# An antibody Fv against a putative addiction module antidote protein

The binder covers the N-terminal strand of its target, a putative addiction module antidote protein from Pseudomonadota, along with adjoining loops and the faces of several helices. All structures and binding effects here are computed rather than measured, and may be mistaken.

Target: MKKEKFSRLDPAEFLETEEEMRLYLQITLEENGIKSFQRALGTVARARGMNELAEKTGLGRQNLYKALTEEANPKIETISKVVEALGMKLTVSA

Starting design: VH: EVQLQQSGAELVKPGSSVKISCKTSGDKTDNSLYNWVKQSHGKSLEWIGNILARSGRTRYNQKFKGKATLTVDKSSSTAYIQLNSLTSEDSAVYYCARRVAKNLFLGFESTIYWGQGTTLTVSS VL: DIVMTQSPASLSASVGDTVTITCRASEFIDKELTWYQQKQGGSPQLLVYAASNLADAVPSRFSGSGSGTQFSLKINRLQPEDFGTYYCQHSFGGTWAFGGGTKLEIK

Predicted complex (target, then binder):
């Protein structure tokens, strides 16, 4: 058997509306966990505009890109700043 | 099978305009991103810009702003590049490359198709 | 703009050699790097995507590696059909840029 690998497309090119971006983040977190959500924040940041996000968070553009990969271990404060800069809020529910 | 067919070679005079087409056959989803690439003879590939068929949203390499205009006709699954105020420096092969997304949210599947290229010669 | 610096610009090698082509991005691009092979008279052909994954039907003697800003393409046991030009390309953030290309000539 030969394994078929499909490339992971950077969805940033295809995300256009705030609702699409929010839904992408929500579904990714629910279905694929926190590391996938972390990378999805990077994807949405690229779709919205990384320069604007860097200004709103006070983080360097390069540092922001690196922090929002699956392999990174950013502080929760960094994640919180990114979420808020995107116009969203972290919440907890039961 | 998805194929991209570009319009034929063009020989044009300086100062004129040209419009090159890139037609998709097979899978015609408008979740397609058409990229345009220039290759002057013996030179590297240069990205011109792209257009998302779903919305018509464009992005341009700054070098090509004002030179190139990208459009798409969703009803015919055809992308276009228009090049204006042509000079000999615009002589090149122009490629379209189509990226296709099948799944926006989970388990993205993507592929890329290249057109055969269109040779543009700008000569007096 | 993210600039891709590819080296060497040209390379002569013998059948059976192992060659390595490198590509450096001016900014972090994670693993959003693609390698293409272009034979004379043809369109670019996908060789490696996401830095290290071989495209369908690409021989296993090709391998890609790297992440962040430093990337390489290695060709083991070079064959006559490997003659051509190789390009790296980033797609980070929805825009593209290509390296300057490496022309591989078989001695």
């Amino acid at each position: 058997m030969k394994k078929e690998k499909f490339s992971r497309l950077d969805p940033a090119e295809f995300l256009e509306t705030e609702e699409e971006m929010r839904l992408y983040l929500q579904i990714t977190l629910e279905e694929n966990g926190i590391k996938s959500f972390q990378r999805a924040l990077g994807t949405v940041a690229r779709a919205r505009g990384m320069n604007e996000l860097a200004e709103k968070t006070g983080l360097g553009r390069q540092n922001l890109y690196k922090a929002l990969t699956e392999e990174a271990n950013p502080k929760i404060e960094t994640i919180s700043k990114v979420v808020e800069a995107l116009g969203m809020k972290l919440t907890v529910s039961a | 099978e998805v194929q991209l067919q570009q319009s034929g070679a063009e020989l044009v005079k300086p100062g004129s305009s040209v419009k090159i087409s890139c037609k998709t056959s097979g899978d015609k989803t408008d979740n397609s991103l058409y990229n345009w690439v220039k290759q002057s003879h013996g030179k590297s590939l240069e990205w011109i810009g792209n257009i998302l068929a779903r919305s018509g949203r464009t992005r341009y390499n700054q070098k090509f702003k004002g030179k190139a205009t990208l459009t798409v006709d969703k009803s015919s699954s055809t992308a276009y590049i228009q090049l204006n105020s042509l000079t000999s420096e615009d002589s090149a092969v122009y490629y379209c490359a189509r990226r296709v997304a099948k799944n926006l949210f989970l388990g993205f599947e993507s592929t890329i198709y290249w057109g055969q290229g269109t040779t543009l010669t700008v000569s007096s | 703009d993210i600039v891709m610096t590819q080296s060497p610009a040209s390379l002569s090698a013998s059948v059976g050699d192992t060659v390595t082509i490198t590509c450096r991005a001016s900014e972090f691009i994670d693993k959003e790097l693609t390698w293409y092979q272009q034979k004379q008279g043809g369109s670019p052909q996908l060789l490696v995507y996401a830095a290290s994954n071989l495209a369908d039907a690409v021989p296993s003697r090709f391998s890609g590696s790297g992440s962040g800003t430093q990337f390489s393409l290695k060709i083991n046991r070079l064959q006559p059909e490997d003659f051509g030009t190789y390009y790296c390309q980033h797609s980070f953030g929805g825009t593209w840029a290509f390296g300057g290309g490496t022309k591989l000539e078989i001695k």

Numbering is sequential along each chain. Binder residues are marked heavy or light; all others belong to the target. Each step is compared with the incumbent, the best design so far.

## Around Phe14 and the N-terminal strand

Problem 1. Heavy Leu52 rests on Phe14 and Glu16, and light Glu27 forms a salt bridge with Arg61. Assess whether heavy L52T + light E27Y is likely to gain or lose affinity.

Solution. Likely to lose affinity. The threonine hydrogen-bonds to Glu16 but leaves Phe14, while the tyrosine trades the salt bridge for contact with Arg61, Gln62 and Tyr65. Either loss could be responsible.

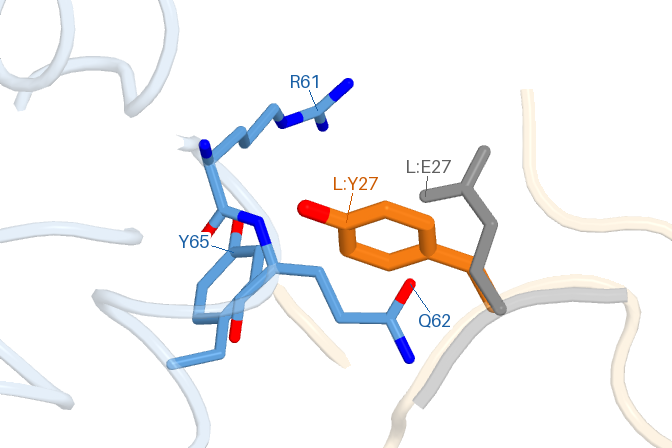
Light E27Y beside Arg61, Gln62 and Tyr65, with the old side chain gray, the new one orange and target residues blue. Here and below, any dashes link polar atoms that lie close in one sampled model; some don't hold up in repeat predictions, and the text doesn't count them.

Problem 2. Light Tyr49 lies against Phe6 and Ser7, and light Asp56 grazes Glu4. With light Y49P + D56R, would the modelled binder hold on more firmly?

Solution. No, about as firmly as before. The proline meets Ser7 and Leu9 and the arginine reaches Lys5, apparently exchanging comparable contacts.

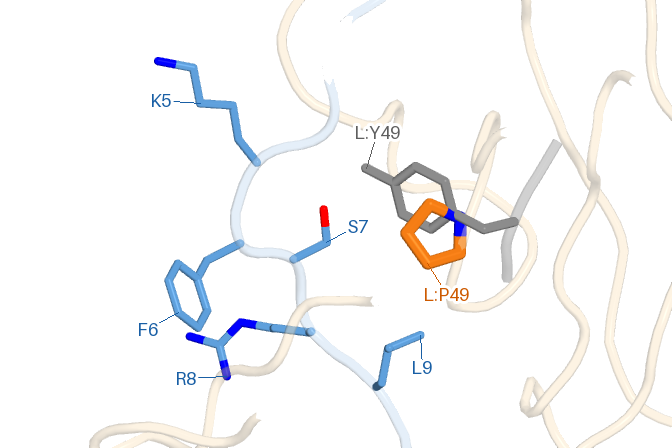
Light Y49P beside the target from Lys5 to Leu9.

Problem 3. Heavy Leu33 packs against Glu13 and Phe14. What is the expected affinity change for heavy L33D?

Solution. A decrease. The variant cannot be placed reliably, so its contacts are unknown. A carboxylate plausibly suits neither acidic Glu13 nor nonpolar Phe14.

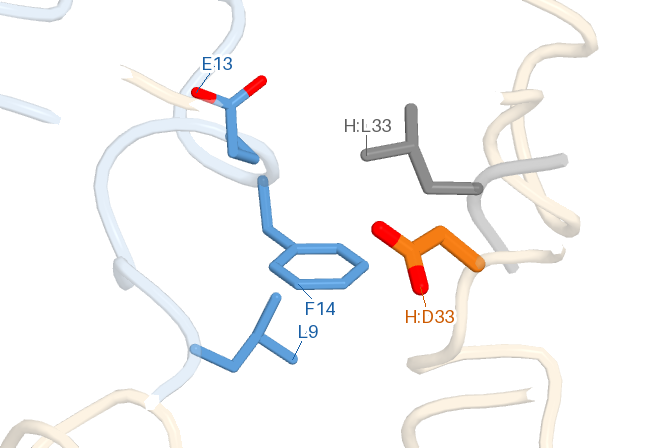
Heavy L33D near Leu9, Glu13 and Phe14.

Problem 4. Heavy Leu52 touches Phe14 and Glu16, and heavy Phe108 covers Leu9 and Pro11. Is heavy L52Y + F108L likely to gain or lose affinity?

Solution. Likely to lose affinity. The tyrosine keeps both partners, but the new leucine only brushes Ser7 and Leu9. Heavy Arg54 also loses its bonds to Phe14 and Glu16, perhaps crowded by the tyrosine, though neither mutation is isolated here.

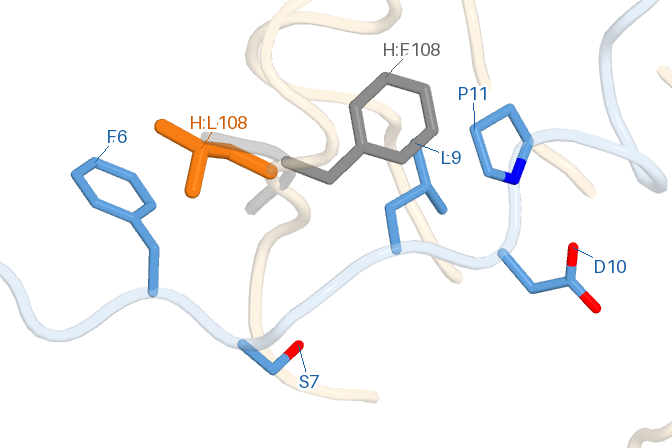
Heavy F108L near Ser7, Leu9 and Pro11.

## The light-chain loops and neighboring CDR-H3

Problem 5. Light Phe28 sits against Tyr65, Lys66 and Thr69. Would light F28Y give a firmer predicted hold?

Solution. No, a weaker one. The tyrosine retains only Tyr65, and CDR-H3 loses packing on Leu9, Phe14 and Tyr24. Even an added hydroxyl seems to disturb the fit.

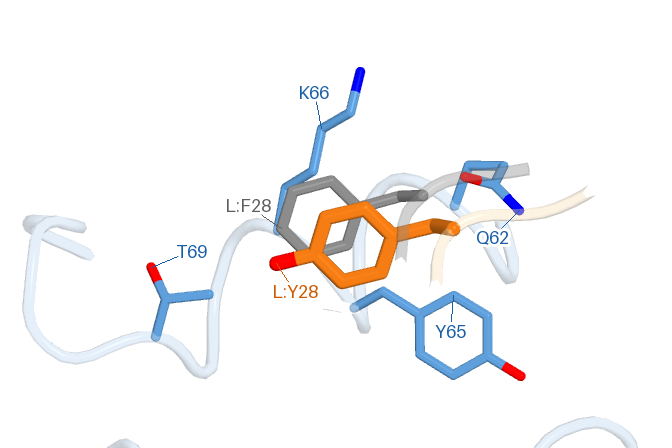
Light F28Y beside Tyr65, Lys66 and Thr69.

Problem 6. Heavy Glu109 touches Phe6, and light Phe92 leans on Arg46 and Tyr65. What affinity change is expected for heavy E109F + light F92W?

Solution. None to speak of. The tryptophan keeps both partners. The new phenylalanine covers Leu9, Pro11 and Phe14, but heavy Phe108 moves from the first two to Phe6, so the gain may be offset.

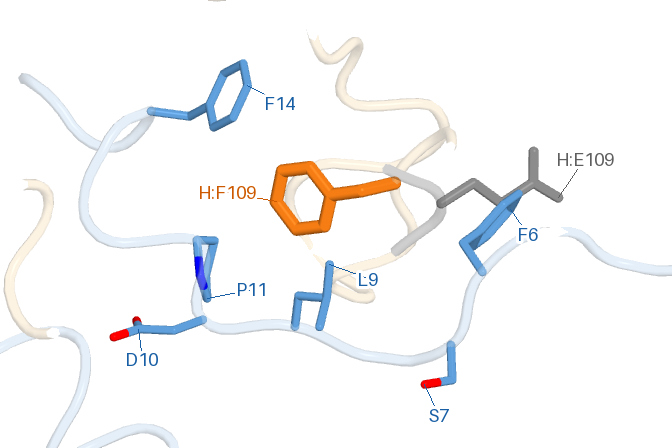
Heavy E109F near Phe6, Leu9, Pro11 and Phe14.

Problem 7. Assess the likely gain or loss from light F92W alone, at the site touching Arg46 and Tyr65.

Solution. Likely neither; affinity probably holds. The larger ring finds the same partners, suggesting that either aromatic serves.

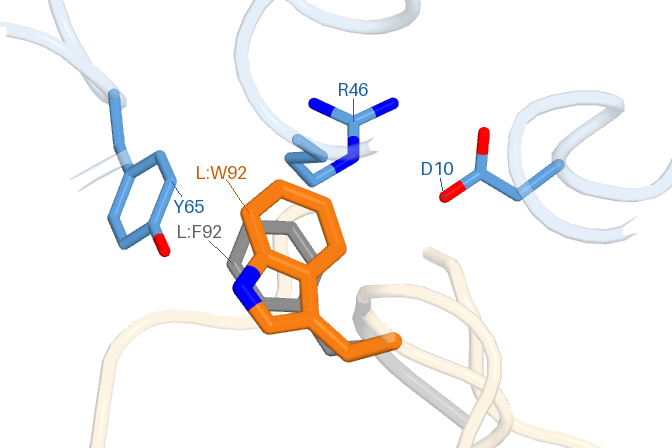
Light F92W beside Arg46 and Tyr65.

Problem 8. Light Asn53 has no consistent target contact. Would light N53D tighten the modelled grip?

Solution. No, it stays about the same. The aspartate finds no lasting partner either, which probably leaves its charge with little effect.

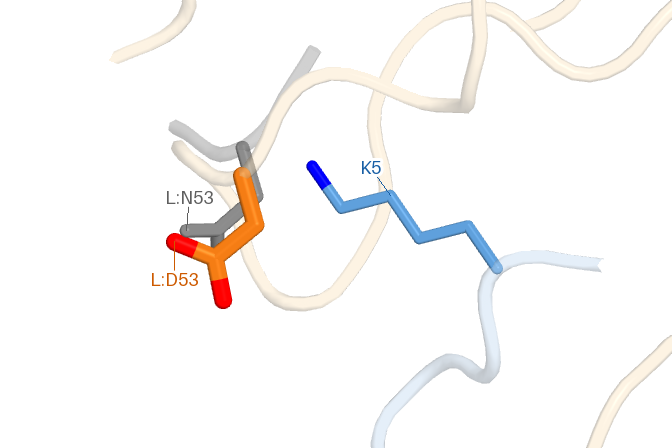
Light N53D with Lys5.

Problem 9. Light Phe28 spans Tyr65, Lys66 and Thr69. What is the expected affinity change for light F28T?

Solution. A decrease. Threonine reaches only Tyr65, and heavy Phe108 leaves Leu9. Since tyrosine also falls short, the site appears to depend on phenylalanine's particular shape.

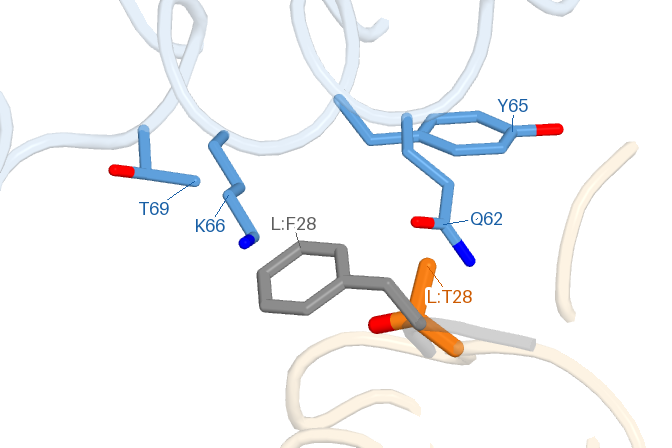
Light F28T beside Tyr65, Lys66 and Thr69.

Problem 10. Light Trp96 makes no regular contact with the target. Is light W96Y likely to gain or lose affinity?

Solution. Likely to gain affinity, and it joins the incumbent. The tyrosine just reaches Glu13. A hydroxyl suits a carboxylate, but so faint a contact hardly explains the result.

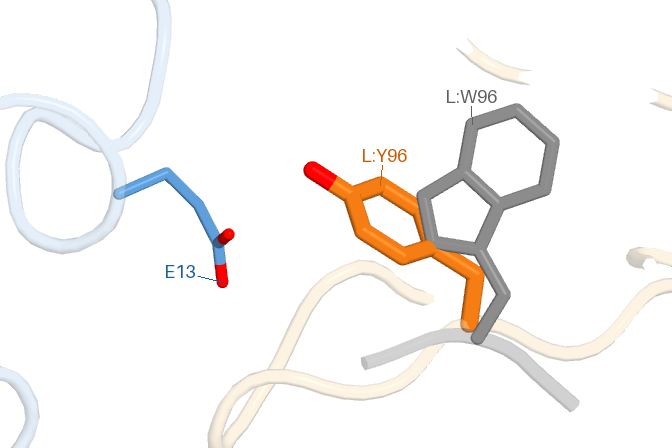
Light W96Y near Glu13.

Problem 11. Light Gly93 skims Arg46. With light G93Y, would the modelled binder hold on more firmly?

Solution. Yes, more firmly, and this mutation is also carried forward. The tyrosine packs against Tyr65 and hydrogen-bonds to Gln62, probably using surface that glycine cannot reach. Glu13 also gains a salt bridge from heavy Arg99 and a hydrogen bond from light Tyr96.

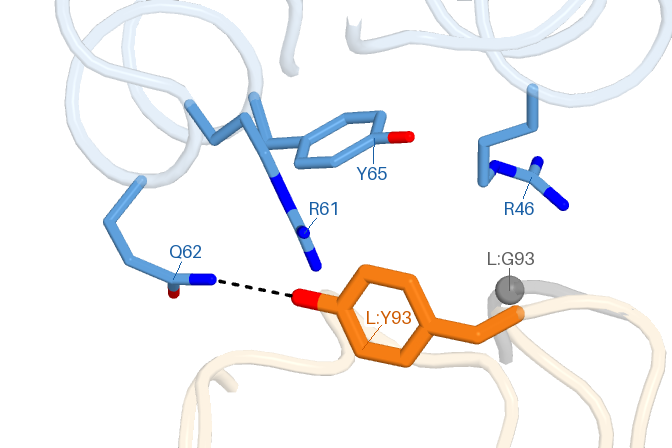
Light G93Y among Arg46, Arg61, Gln62 and Tyr65.

## The heavy-chain loops from Pro11 to Glu16

Problem 12. Heavy Ser55 hydrogen-bonds to Glu16. What affinity change is expected for heavy S55L?

Solution. A large decrease. Leucine touches Glu16 but cannot replace the hydrogen bond. Heavy Arg54 loses its salt bridge there, although heavy Arg57 forms one. This carboxylate seems to need a small polar neighbor.

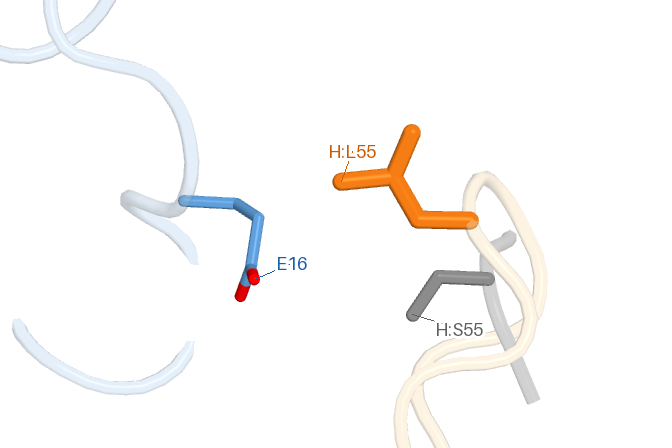
Heavy S55L beside Glu16.

Problem 13. Heavy Leu33 contacts Glu13 and Phe14. Heavy Arg99 bonds to the Asp10 backbone, pairs with Glu13 and touches Phe14. Assess the likely gain or loss for heavy L33Q + R99K.

Solution. Likely to lose a great deal of affinity. The glutamine keeps only Phe14, the lysine only Glu13, and heavy Arg59 loses its salt bridge to Glu13. The network here appears to unravel, but the blame cannot be divided between the mutations.

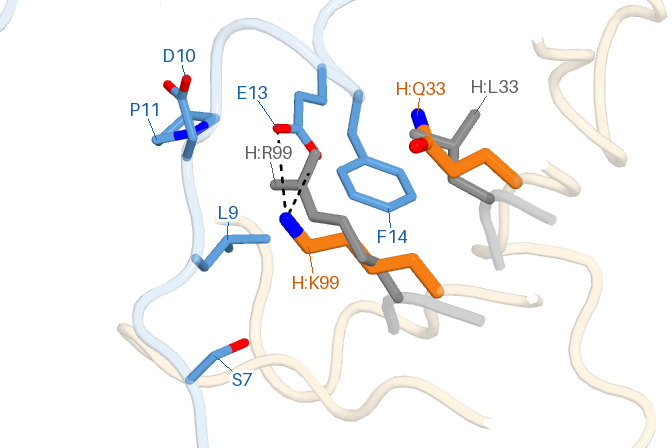
Heavy L33Q + R99K near Asp10, Glu13 and Phe14.

Problem 14. Would heavy L33R, replacing the leucine against Glu13 and Phe14, give a firmer predicted hold?

Solution. No, a far weaker one. The arginine bonds to the Glu13 backbone but leaves Phe14. Heavy Arg57 and Arg59 lose their bonds to Glu13, and heavy Arg99 its bond to Asp10. Together with the aspartate and glutamine variants, this suggests a site for a compact nonpolar residue.

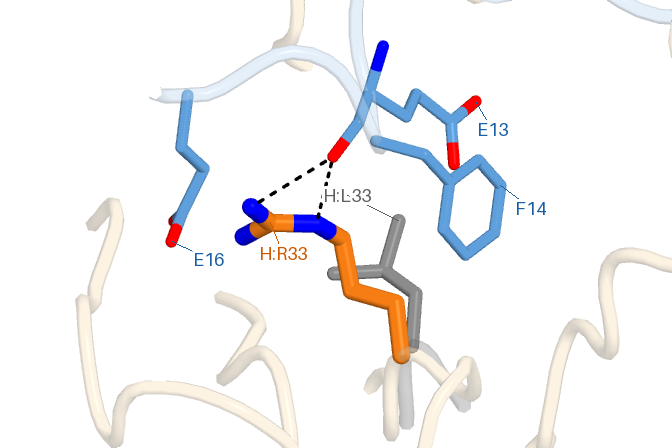
Heavy L33R near Glu13, Phe14 and Glu16.

Problem 15. In the incumbent, heavy Phe108 rests on Pro11. What is the expected affinity change for heavy F108L alone?

Solution. None to speak of. Leucine covers Pro11 and Leu15, while other CDR-H3 contacts are both gained and lost. This casts suspicion on heavy L52Y in step 4, although the incumbent has since changed.

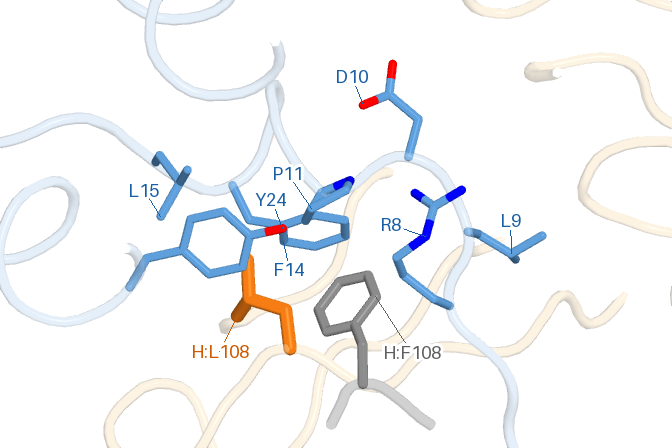
Heavy F108L near Pro11, Leu15 and Tyr24.

## CDR-L1 and CDR-H3

Problem 16. Light Phe28 lies on Tyr65, Lys66 and Thr69, and its backbone bonds to Gln62. Is light F28L likely to gain or lose affinity?

Solution. Likely to lose much affinity. Leucine merely touches Gln62, and heavy Arg99 loses its salt bridge to Glu13. Hydrophobicity alone seems insufficient; the flat, unsubstituted ring fits best among those tried.

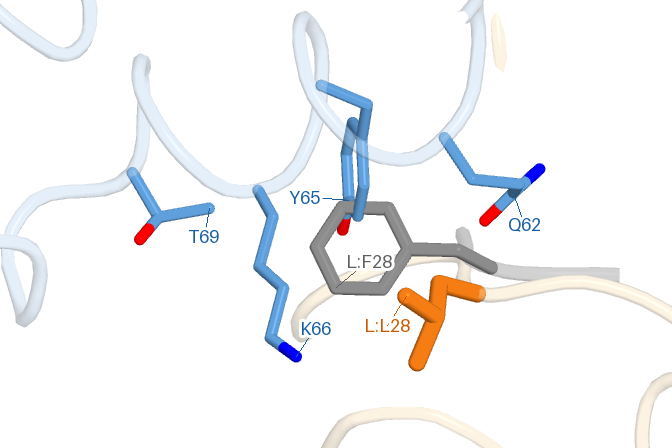
Light F28L near Gln62, Tyr65, Lys66 and Thr69.

Problem 17. Heavy Ala101 sits against Phe14. With heavy A101K, would the modelled binder hold on more firmly?

Solution. No, less firmly. Lysine reaches Pro11 as well as Phe14, but heavy Arg59 loses its salt bridge to Glu13. An unpaired charge on this nonpolar patch may cost more than the extra packing returns.

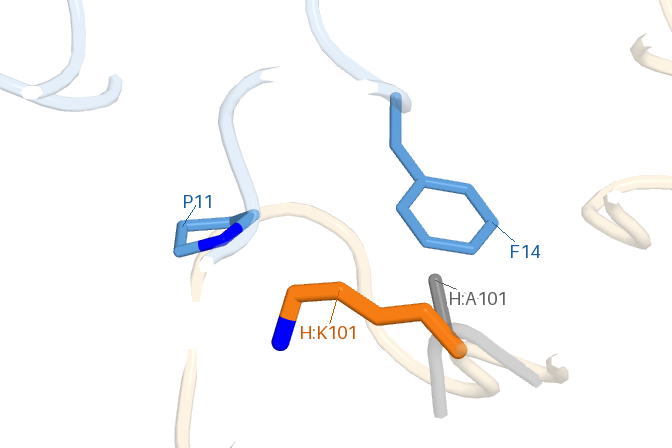
Heavy A101K beside Pro11 and Phe14.

Problem 18. Heavy Glu109 now only brushes Ser7, and light Glu32 presses against the like-charged Asp10. What affinity change is expected for heavy E109V + light E32Y?

Solution. An increase, and both mutations are kept. The valine packs on Leu9, Pro11 and Phe14 and pairs backbones with Ser7. The tyrosine touches Asp10 and hydrogen-bonds to Arg46, while heavy Arg98 gains a salt bridge to Glu4. Relieved repulsion and better packing could both contribute, but neither mutation is tested alone.

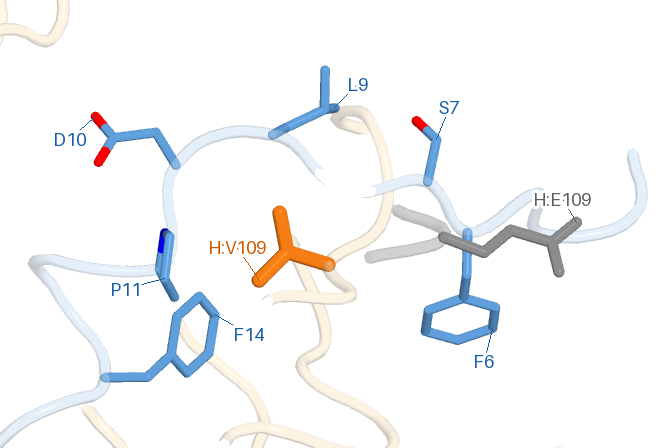
Heavy E109V near Ser7, Leu9, Pro11 and Phe14, with the old binder laid onto the new pose.

## What the target wants

The best design carries heavy E109V and light E32Y + G93Y + W96Y. It is predicted to bind far better than the start, with moderate confidence in the modelled interface.

Final design: VH: EVQLQQSGAELVKPGSSVKISCKTSGDKTDNSLYNWVKQSHGKSLEWIGNILARSGRTRYNQKFKGKATLTVDKSSSTAYIQLNSLTSEDSAVYYCARRVAKNLFLGFVSTIYWGQGTTLTVSS VL: DIVMTQSPASLSASVGDTVTITCRASEFIDKYLTWYQQKQGGSPQLLVYAASNLADAVPSRFSGSGSGTQFSLKINRLQPEDFGTYYCQHSFYGTYAFGGGTKLEIK

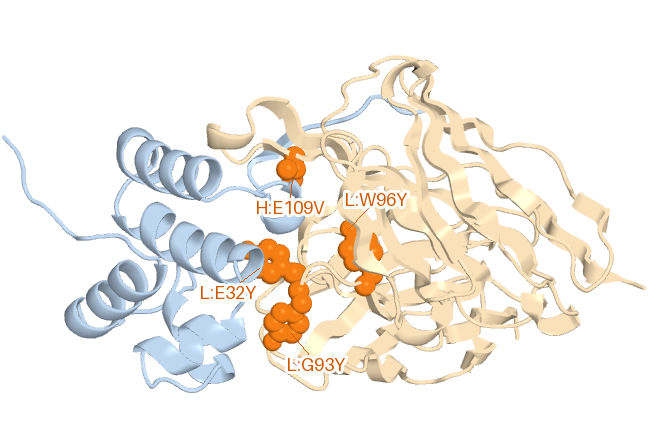
The final complex, with the target pale blue, the binder pale orange and side chains that differ from the start as orange spheres.

The predictions favor compact nonpolar residues around Phe14: heavy Leu33 and Ala101, and probably Leu52 and Val109, whose individual roles are not isolated. The acidic residues alongside are best served by polar partners, with heavy Ser55 and Arg54 at Glu16, and light Tyr96 and heavy Arg57 at Glu13.

Around Tyr65, the predictions favor aromatics: phenylalanine specifically at light 28, tyrosine at light 93, and phenylalanine or tryptophan at light 92. Tyrosine at light 32, paired with valine at heavy 109, is preferred to the original glutamates. Light 53 and heavy 108 tolerate the single changes tried.

The predictions argue against charge at heavy 33 or 101, a bulky hydrophobe at heavy 55, and changes that break the arginine bonds around Glu13 and Glu16.